Student: The target is Immunity protein 51 of a polymorphic toxin system from Chitinophaga: MKTRLIEVPKDKEAEYALDYNEATEDQLIRIYLTSPEFIELWNIGFFNELNEMTGAMIDDFEDAKIVEKEDLENILDSDVFNMPVSNDILDRLKVLFQEALERGTGVYFFF

The starting design is a 63-residue minibinder: MTAAQREERDAVNRPEMLERLEQLRQELIVQGRQLGSGSPAALKRFRITLVRYRALEARLAAQ

The two are predicted to dock like this:
Amino acid sequence: MKTRLIEVPKDKEAEYALDYNEATEDQLIRIYLTSPEFIELWNIGFFNELNEMTGAMIDDFEDAKIVEKEDLENILDSDVFNMPVSNDILDRLKVLFQEALERGTGVYFFF
Amino acid sequence: MTAAQREERDAVNRPEMLERLEQLRQELIVQGRQLGSGSPAALKRFRITLVRYRALEARLAAQ
Repeated sequence: MKTRLIEVPKDKEAEYALDYNEATEDQLIRIYLTSPEFIELWNIGFFNELNEMTGAMIDDFEDAKIVEKEDLENILDSDVFNMPVSNDILDRLKVLFQEALERGTGVYFFF
Repeated sequence: MTAAQREERDAVNRPEMLERLEQLRQELIVQGRQLGSGSPAALKRFRITLVRYRALEARLAAQ
């Protein structure tokens, strides 16, 4: 019921389109978080750690983004993806951040 | 996500967004009581919660 979506534009053209709320699904790499996944990530402080590292204001019922190359590099060099979770969501999120860095775009949160 | 998808999401989520807004309002009251200490940490927490409250309030008003 509650949709929590994280998206990475596949290239700069897709990112421009996403910034204007016009990106098509084929321009985006998407992960949907289930409510249990979101709650677990929230409770272990995953989003709080991202916010402290970047100044992003990731929160439930909010849209946010991490688009600076340095921020993406710092996140991928950090321990944030090694936090204890009961599922594979952090592995999947690490891949998503790697995609954003490789493609030169960003990670967009639609919670 | 497109503008139309965002509008639909927010319409569906409106009851939960109102509950979240009330939670943030209560947090502001609690955190406001802590400001008398003069603590920079207390002020930072209050400012962050206020930004979140106002952002959600604006999003509800735009629906």

How does it sit?

Tutor: All structures and binding changes here are computed predictions, not laboratory measurements. Two binder helices meet a target loop, where binder Asn13, Glu16, Met17, Arg20 and Arg59 surround target Phe61. Binder Arg6, Arg9 and Arg59 form salt bridges with target Asp63, and binder Arg20 and Arg52 with target Asp59. The binder's Ile48 and Val51 rest against target Met57, and its Met1 against target Leu5 and Phe110.

Student: R59S removes a helix 2 arginine that pairs with target Asp63, lies against target Phe61 and hydrogen-bonds to its backbone. True or false: this mutant would outperform the start.

Tutor: True, it is predicted to bind better, and it becomes the incumbent, the design that mutations build on. Binder Ser59 hydrogen-bonds to target Glu62, and binder Arg52 gains a hydrogen bond to the backbone of target Ile58. With two other arginines serving target Asp63, a small hydroxyl may be more useful here.

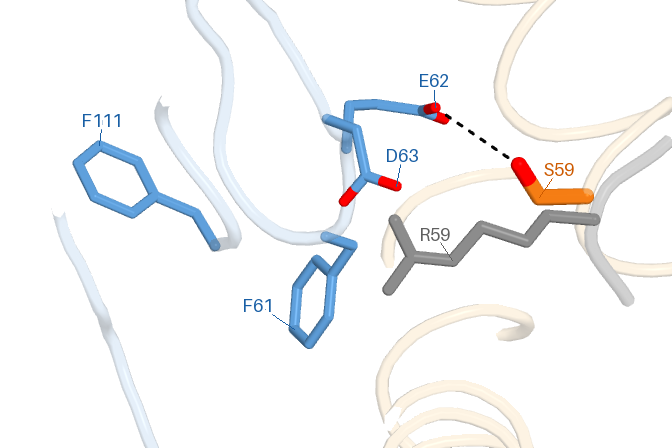
R59S beside target Phe61, Glu62 and Asp63, with the old side chain gray, the new one orange and target residues blue. Only one of the repeated predictions is pictured each time, with dashes for its possible hydrogen bonds; the description keeps to bonds found in a majority of the models.

Student: V51I enlarges the helix 2 valine touching target Met57. Is that neutral for binding?

Tutor: Yes, it is predicted to be about neutral, so the incumbent stays. Binder Ile51 touches the same methionine, and binder Arg6 picks up contact with target Phe110. The extra carbon apparently adds little.

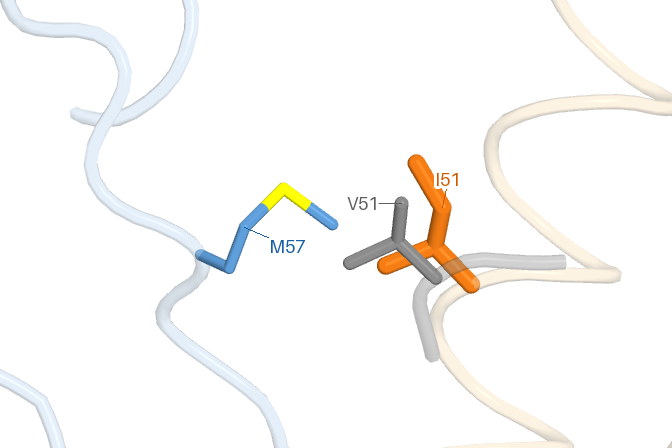
V51I beside target Met57.

Student: L56W changes a helix 2 leucine whose backbone hydrogen-bonds to target Glu62. Would this mutant be preferred?

Tutor: No, the incumbent is predicted to bind far better. The mutant has no reliable placement, so its contacts are unknown. Perhaps an indole ring is too bulky where the helix runs so close to the target loop.

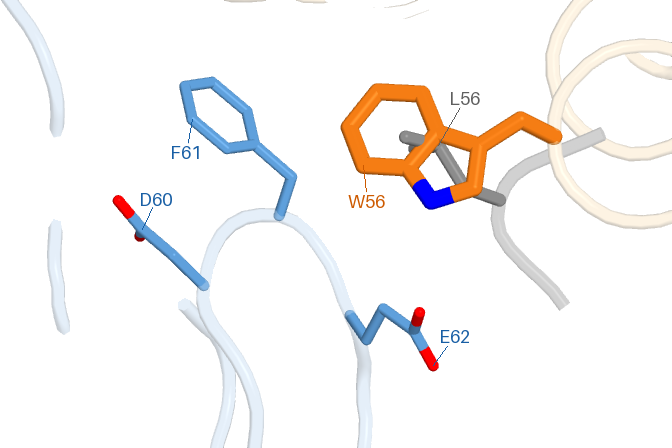
L56W near target Asp60, Phe61 and Glu62.

Student: M17N replaces the helix 1 methionine lying against target Phe61. True or false: it would beat the incumbent.

Tutor: False, predicted binding is far worse, and no dependable arrangement emerges. Methionine is flexible and nonpolar, so it can mold around an aromatic ring. The shorter, polar asparagine probably cannot provide that cover.

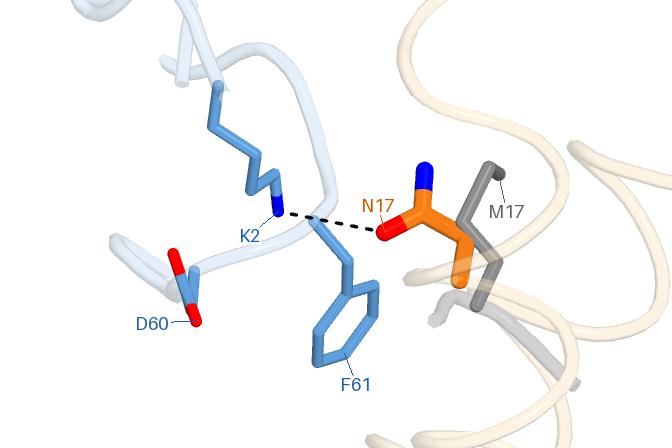
M17N near target Lys2, Asp60 and Phe61.

Student: Consider E16R, R20H, V51Y and R52H together. Binder Glu16 and Arg20 touch target Phe61, binder Val51 and Arg52 touch target Met57, and both arginines pair with target Asp59. Is the combination neutral?

Tutor: No, it is predicted to be detrimental. The binder sits differently: its Arg16 meets target Met83, its His20 target Trp42 and Asn48, and its His52 target Trp42 and Asp60, while its Tyr51 has no lasting partner. Mostly uncharged histidines may fail to hold target Asp59, but no single mutation can be blamed.

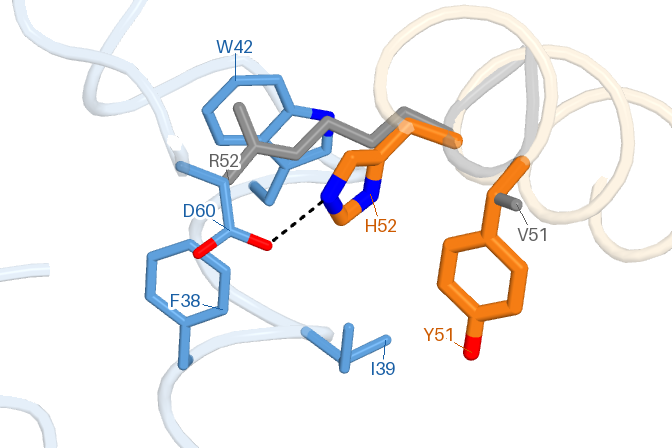
R52H and V51Y, with the binders overlaid, near target Phe38, Ile39, Trp42 and Asp60.

Student: R9E reverses a helix 1 charge that pairs with target Asp63. Would this mutant be favored over the incumbent?

Tutor: No, the incumbent is expected to bind far better. The mutant cannot be placed with confidence. A carboxylate facing target Asp63 would likely turn attraction into repulsion.

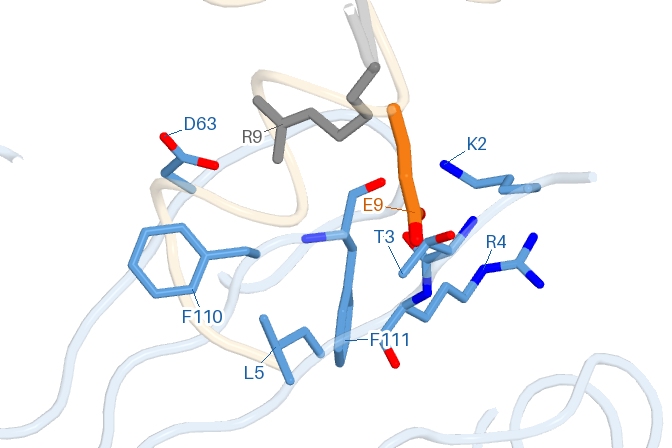
R9E overlaid on the incumbent's pose, near target Asp63, Phe110 and Phe111.

Student: Q5E adds a charge in helix 1, where the glutamine only grazes target Arg30. True or false: the mutant would outperform the incumbent.

Tutor: True, the predicted gain is large, and this is the new incumbent. Binder Glu5 forms a salt bridge with target Arg30, which seems to outweigh the like charges of nearby target Glu7 and Glu25. Binder Thr2 also meets target Thr24, while binder Arg52 lets go of target Met57 and Ile58.

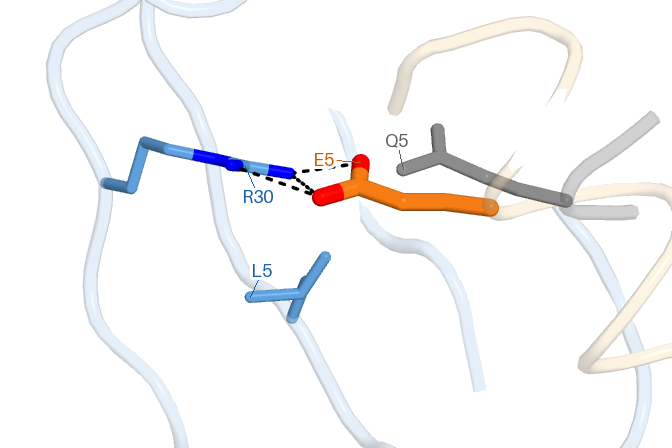
Q5E beside target Leu5 and Arg30.

Student: Take A3Y, R9K, K44S and L56E. The binder's Ala3 brushes target Asn21, its Arg9 and Lys44 pair with target Asp63 and Glu52 respectively, and its Leu56 backbone bonds to target Glu62. Is this set neutral?

Tutor: No, it is computed to be very harmful, leaving no trustworthy pose. Lysine may not reproduce arginine's geometry, and binder Glu56 may repel target Glu62, but the four effects cannot be separated.

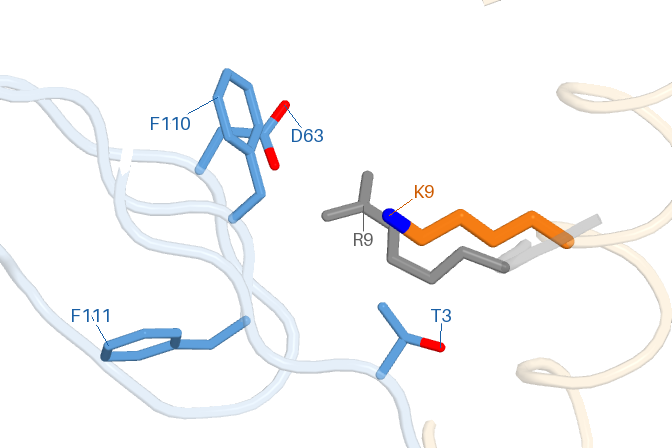
R9K overlaid on the incumbent's pose, near target Thr3, Asp63, Phe110 and Phe111.

Student: What about E16D, L56S, E57Q and L60I? Binder Glu16 touches target Phe61 and binder Leu56 has that backbone bond, while the binder's Glu57 and Leu60 lack steady partners. Would this mutant be preferred?

Tutor: Yes, it is predicted to bind better, and all four mutations carry forward. Binder Asp16 and Ser56 keep the old contacts, and binder Gln57 and Ile60 remain unengaged. Binder Arg20 gains a hydrogen bond to the backbone of target Asp60. The helices may settle better against the loop, though the contacts do not reveal which mutation helps.

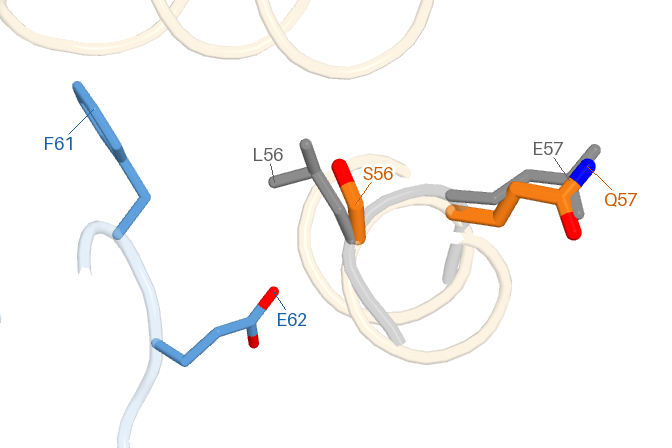
L56S and E57Q near target Phe61 and Glu62.

Student: M1Q, A3V, E5R and R6M alter the binder's N-terminal end. Its Met1 contacts target Leu5, Glu7 and Phe110, its Ala3 skims target Asn21, its Glu5 pairs with target Arg30, and its Arg6 holds target Asn21 and Asp63. True or false: this would beat the incumbent.

Tutor: False, modelled binding is far worse. The binder shifts, and none of the four new residues keeps a steady contact. Lost nonpolar packing and two lost salt bridges could all contribute.

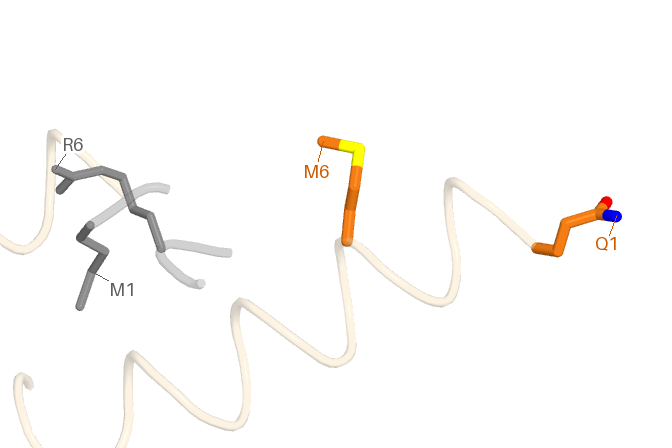
M1Q and R6M, with the binders overlaid.

Student: Now A3V, E5K, R20M and A55V. Binder Ala3 and Ala55 lightly touch target Asn21 and Glu62 respectively, binder Glu5 pairs with target Arg30, and binder Arg20 engages every target residue from Asp59 to Glu62. Is the change neutral?

Tutor: No, it is predicted to be strongly detrimental, and the placement is uncertain. Methionine cannot make binder Arg20's salt bridges to target Asp59 and Glu62, and binder Lys5 may repel target Arg30. Neither explanation is isolated here.

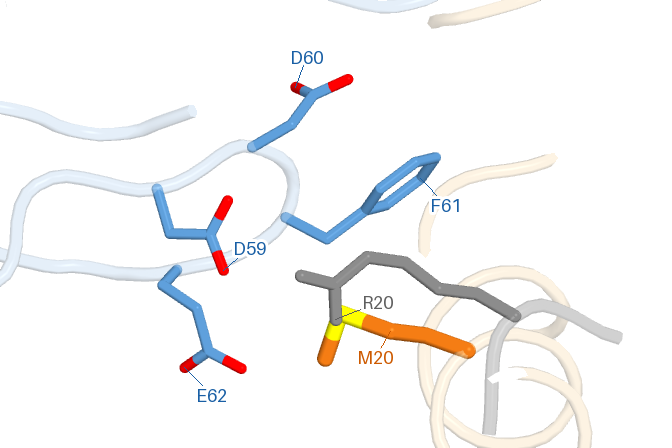
R20M overlaid on the incumbent's pose, near target Asp59, Asp60, Phe61 and Glu62.

Student: S59R restores the original arginine where serine hydrogen-bonds to target Glu62. Would that be preferred now?

Tutor: No, the incumbent is expected to bind better. Binder Arg59 regains target Asp63 and the backbone of target Phe61, but gives up the serine's bond. A third arginine may crowd that aspartate, so an added salt bridge need not be a gain.

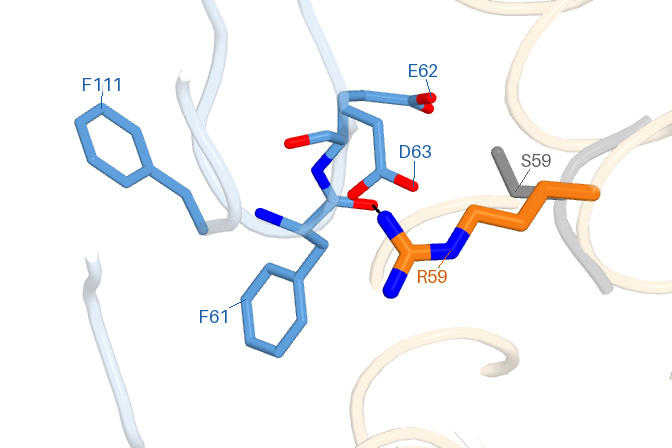
S59R beside target Phe61, Glu62 and Asp63.

Student: R52Y replaces the helix 2 arginine paired with target Asp59. True or false: the mutant would come out ahead.

Tutor: False, it is predicted to underperform. Binder Tyr52 lies against target Met57 and Asp59, and binder Arg20 loses its bond to the backbone of target Asp60. Ring packing seems a poor exchange for charge pairing on this acidic loop.

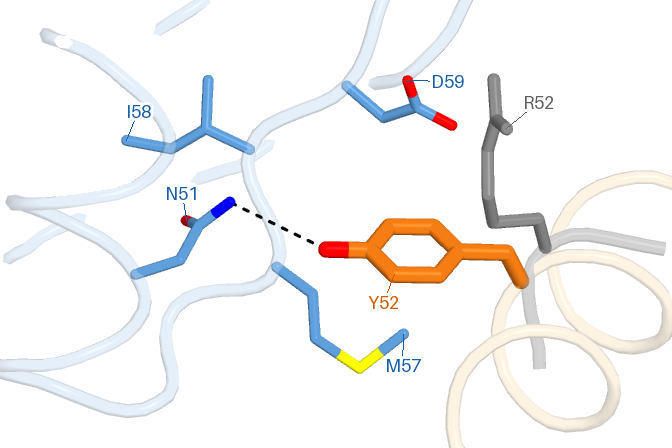
R52Y beside target Met57, Ile58 and Asp59.

Student: Consider E5Q, A42D, Q57M and S59R. Binder Glu5 pairs with target Arg30 and binder Ser59 bonds to target Glu62, while the binder's Ala42 and Gln57 have no regular contact. Is this neutral?

Tutor: No, computed binding falls sharply. Binder Gln5 hydrogen-bonds to target Arg30 and Tyr32, binder Arg59 returns to target Phe61 and Asp63, and the other two remain unengaged. The hydrogen bonds from binder Arg20 to target Asp60 and binder Ser56 to target Glu62 disappear. Undoing two individually favorable mutations probably explains much of the loss.

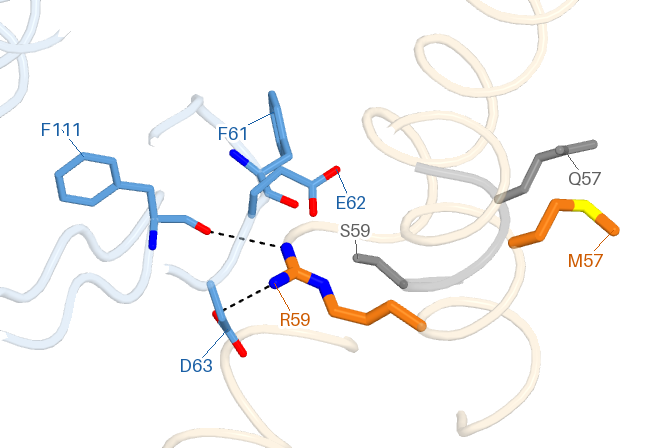
S59R and Q57M, with target Phe61, Glu62, Asp63 and Phe111.

Student: M1A, R6H, N13Y and R20E change the methionine on target Leu5 and Phe110, an arginine on target Asp63, the asparagine on target Phe61, and the arginine spanning the target's acidic loop. Would this mutant be favored?

Tutor: No, the incumbent is predicted to bind far better. The binder adopts another position, with no steady contacts from these four residues. Binder Glu20 would plausibly be repelled by the loop, but the other mutations may matter as much.

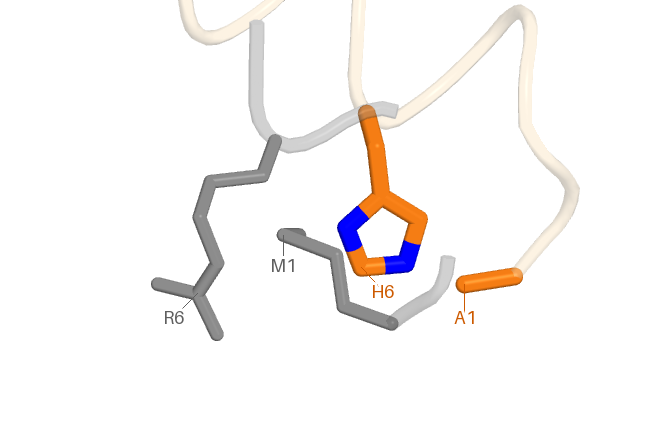
M1A and R6H, with the binders overlaid.

Student: R6M alone replaces the arginine that hydrogen-bonds to target Asn21 and pairs with target Asp63. True or false: it would outperform the incumbent.

Tutor: False, it is predicted to fall far behind. The pose changes, and binder Met6 finds no stable partner. Methionine retains much of arginine's length, which suggests that the charged, hydrogen-bonding tip is what counts.

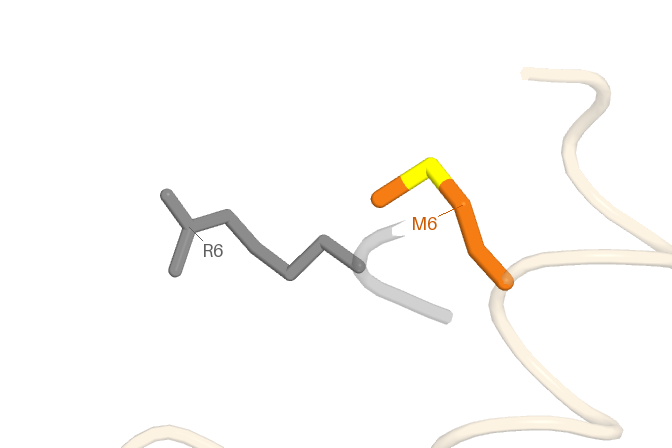
R6M, with the binders overlaid.

Student: Take D16E, R20Y, R52T and S56Y. Binder Asp16 and Arg20 touch target Phe61, both arginines pair with target Asp59, and binder Ser56 bonds through its backbone to target Glu62. Is the set neutral?

Tutor: No, the predicted loss is large. Binder Glu16 still touches target Phe61, as does binder Tyr56, which also bonds to the backbone of target Asp60. Binder Asn13 gains a hydrogen bond to target Lys2, but binder Tyr20 and Thr52 hold nothing steadily. The new contacts probably cannot replace the missing salt bridges, though each mutation's share is unknown.

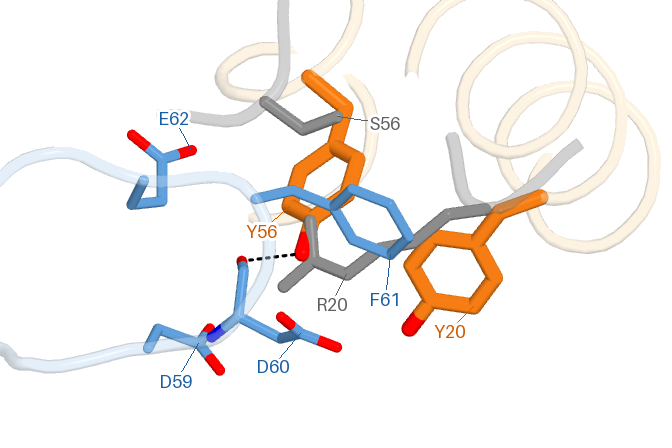
S56Y and R20Y near target Asp59, Asp60, Phe61 and Glu62.

Student: M1R changes the residue that rests on target Leu5 and Phe110 and bonds through its backbone to target Glu7. Would it be preferred?

Tutor: No, the incumbent is expected to bind far better. No convincing pose emerges. That nonpolar patch likely suits methionine much better than a charged group.

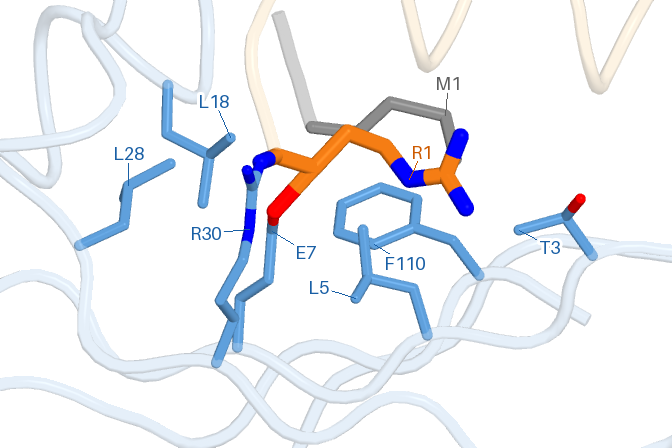
M1R near target Leu5, Glu7, Leu18, Leu28 and Phe110.

Student: Which design is best overall?

Tutor: The incumbent carrying Q5E, E16D, L56S, E57Q, R59S and L60I: MTAAEREERDAVNRPDMLERLEQLRQELIVQGRQLGSGSPAALKRFRITLVRYRASQASIAAQ

It is predicted to bind far better than the start, with a confidently modelled interface.

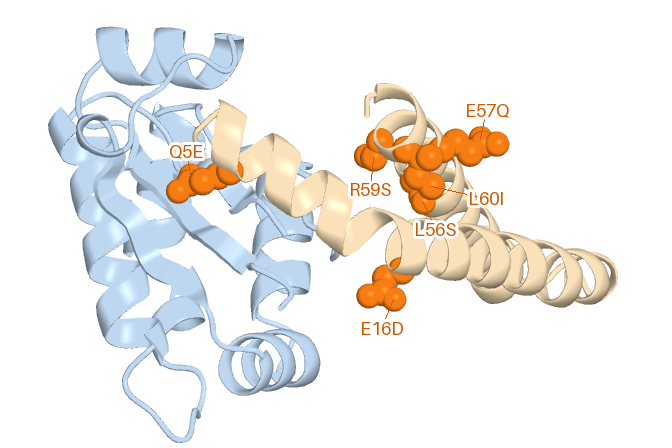
The whole final complex, with the target pale blue, the binder pale orange and side chains that differ from the start as orange spheres.

Student: What does this target want from a binder?

Tutor: The predictions favor carefully placed charge: binder arginines at 6 and 9 for target Asp63, arginines at 20 and 52 for the loop around target Asp59, and glutamate at 5 for target Arg30. The case for binder Arg20 rests on its contacts and on combined mutations.

They also favor nonpolar cover, with binder Met1 on target Leu5 and Phe110, binder Met17 on target Phe61, and valine or isoleucine at binder position 51 on target Met57. At binder position 59, serine for target Glu62 is preferred to another arginine.

In the binder, they argue against tryptophan at 56, charged or polar replacements for the two methionines, and removing or reversing the charges at 5, 6, 9, 20 and 52.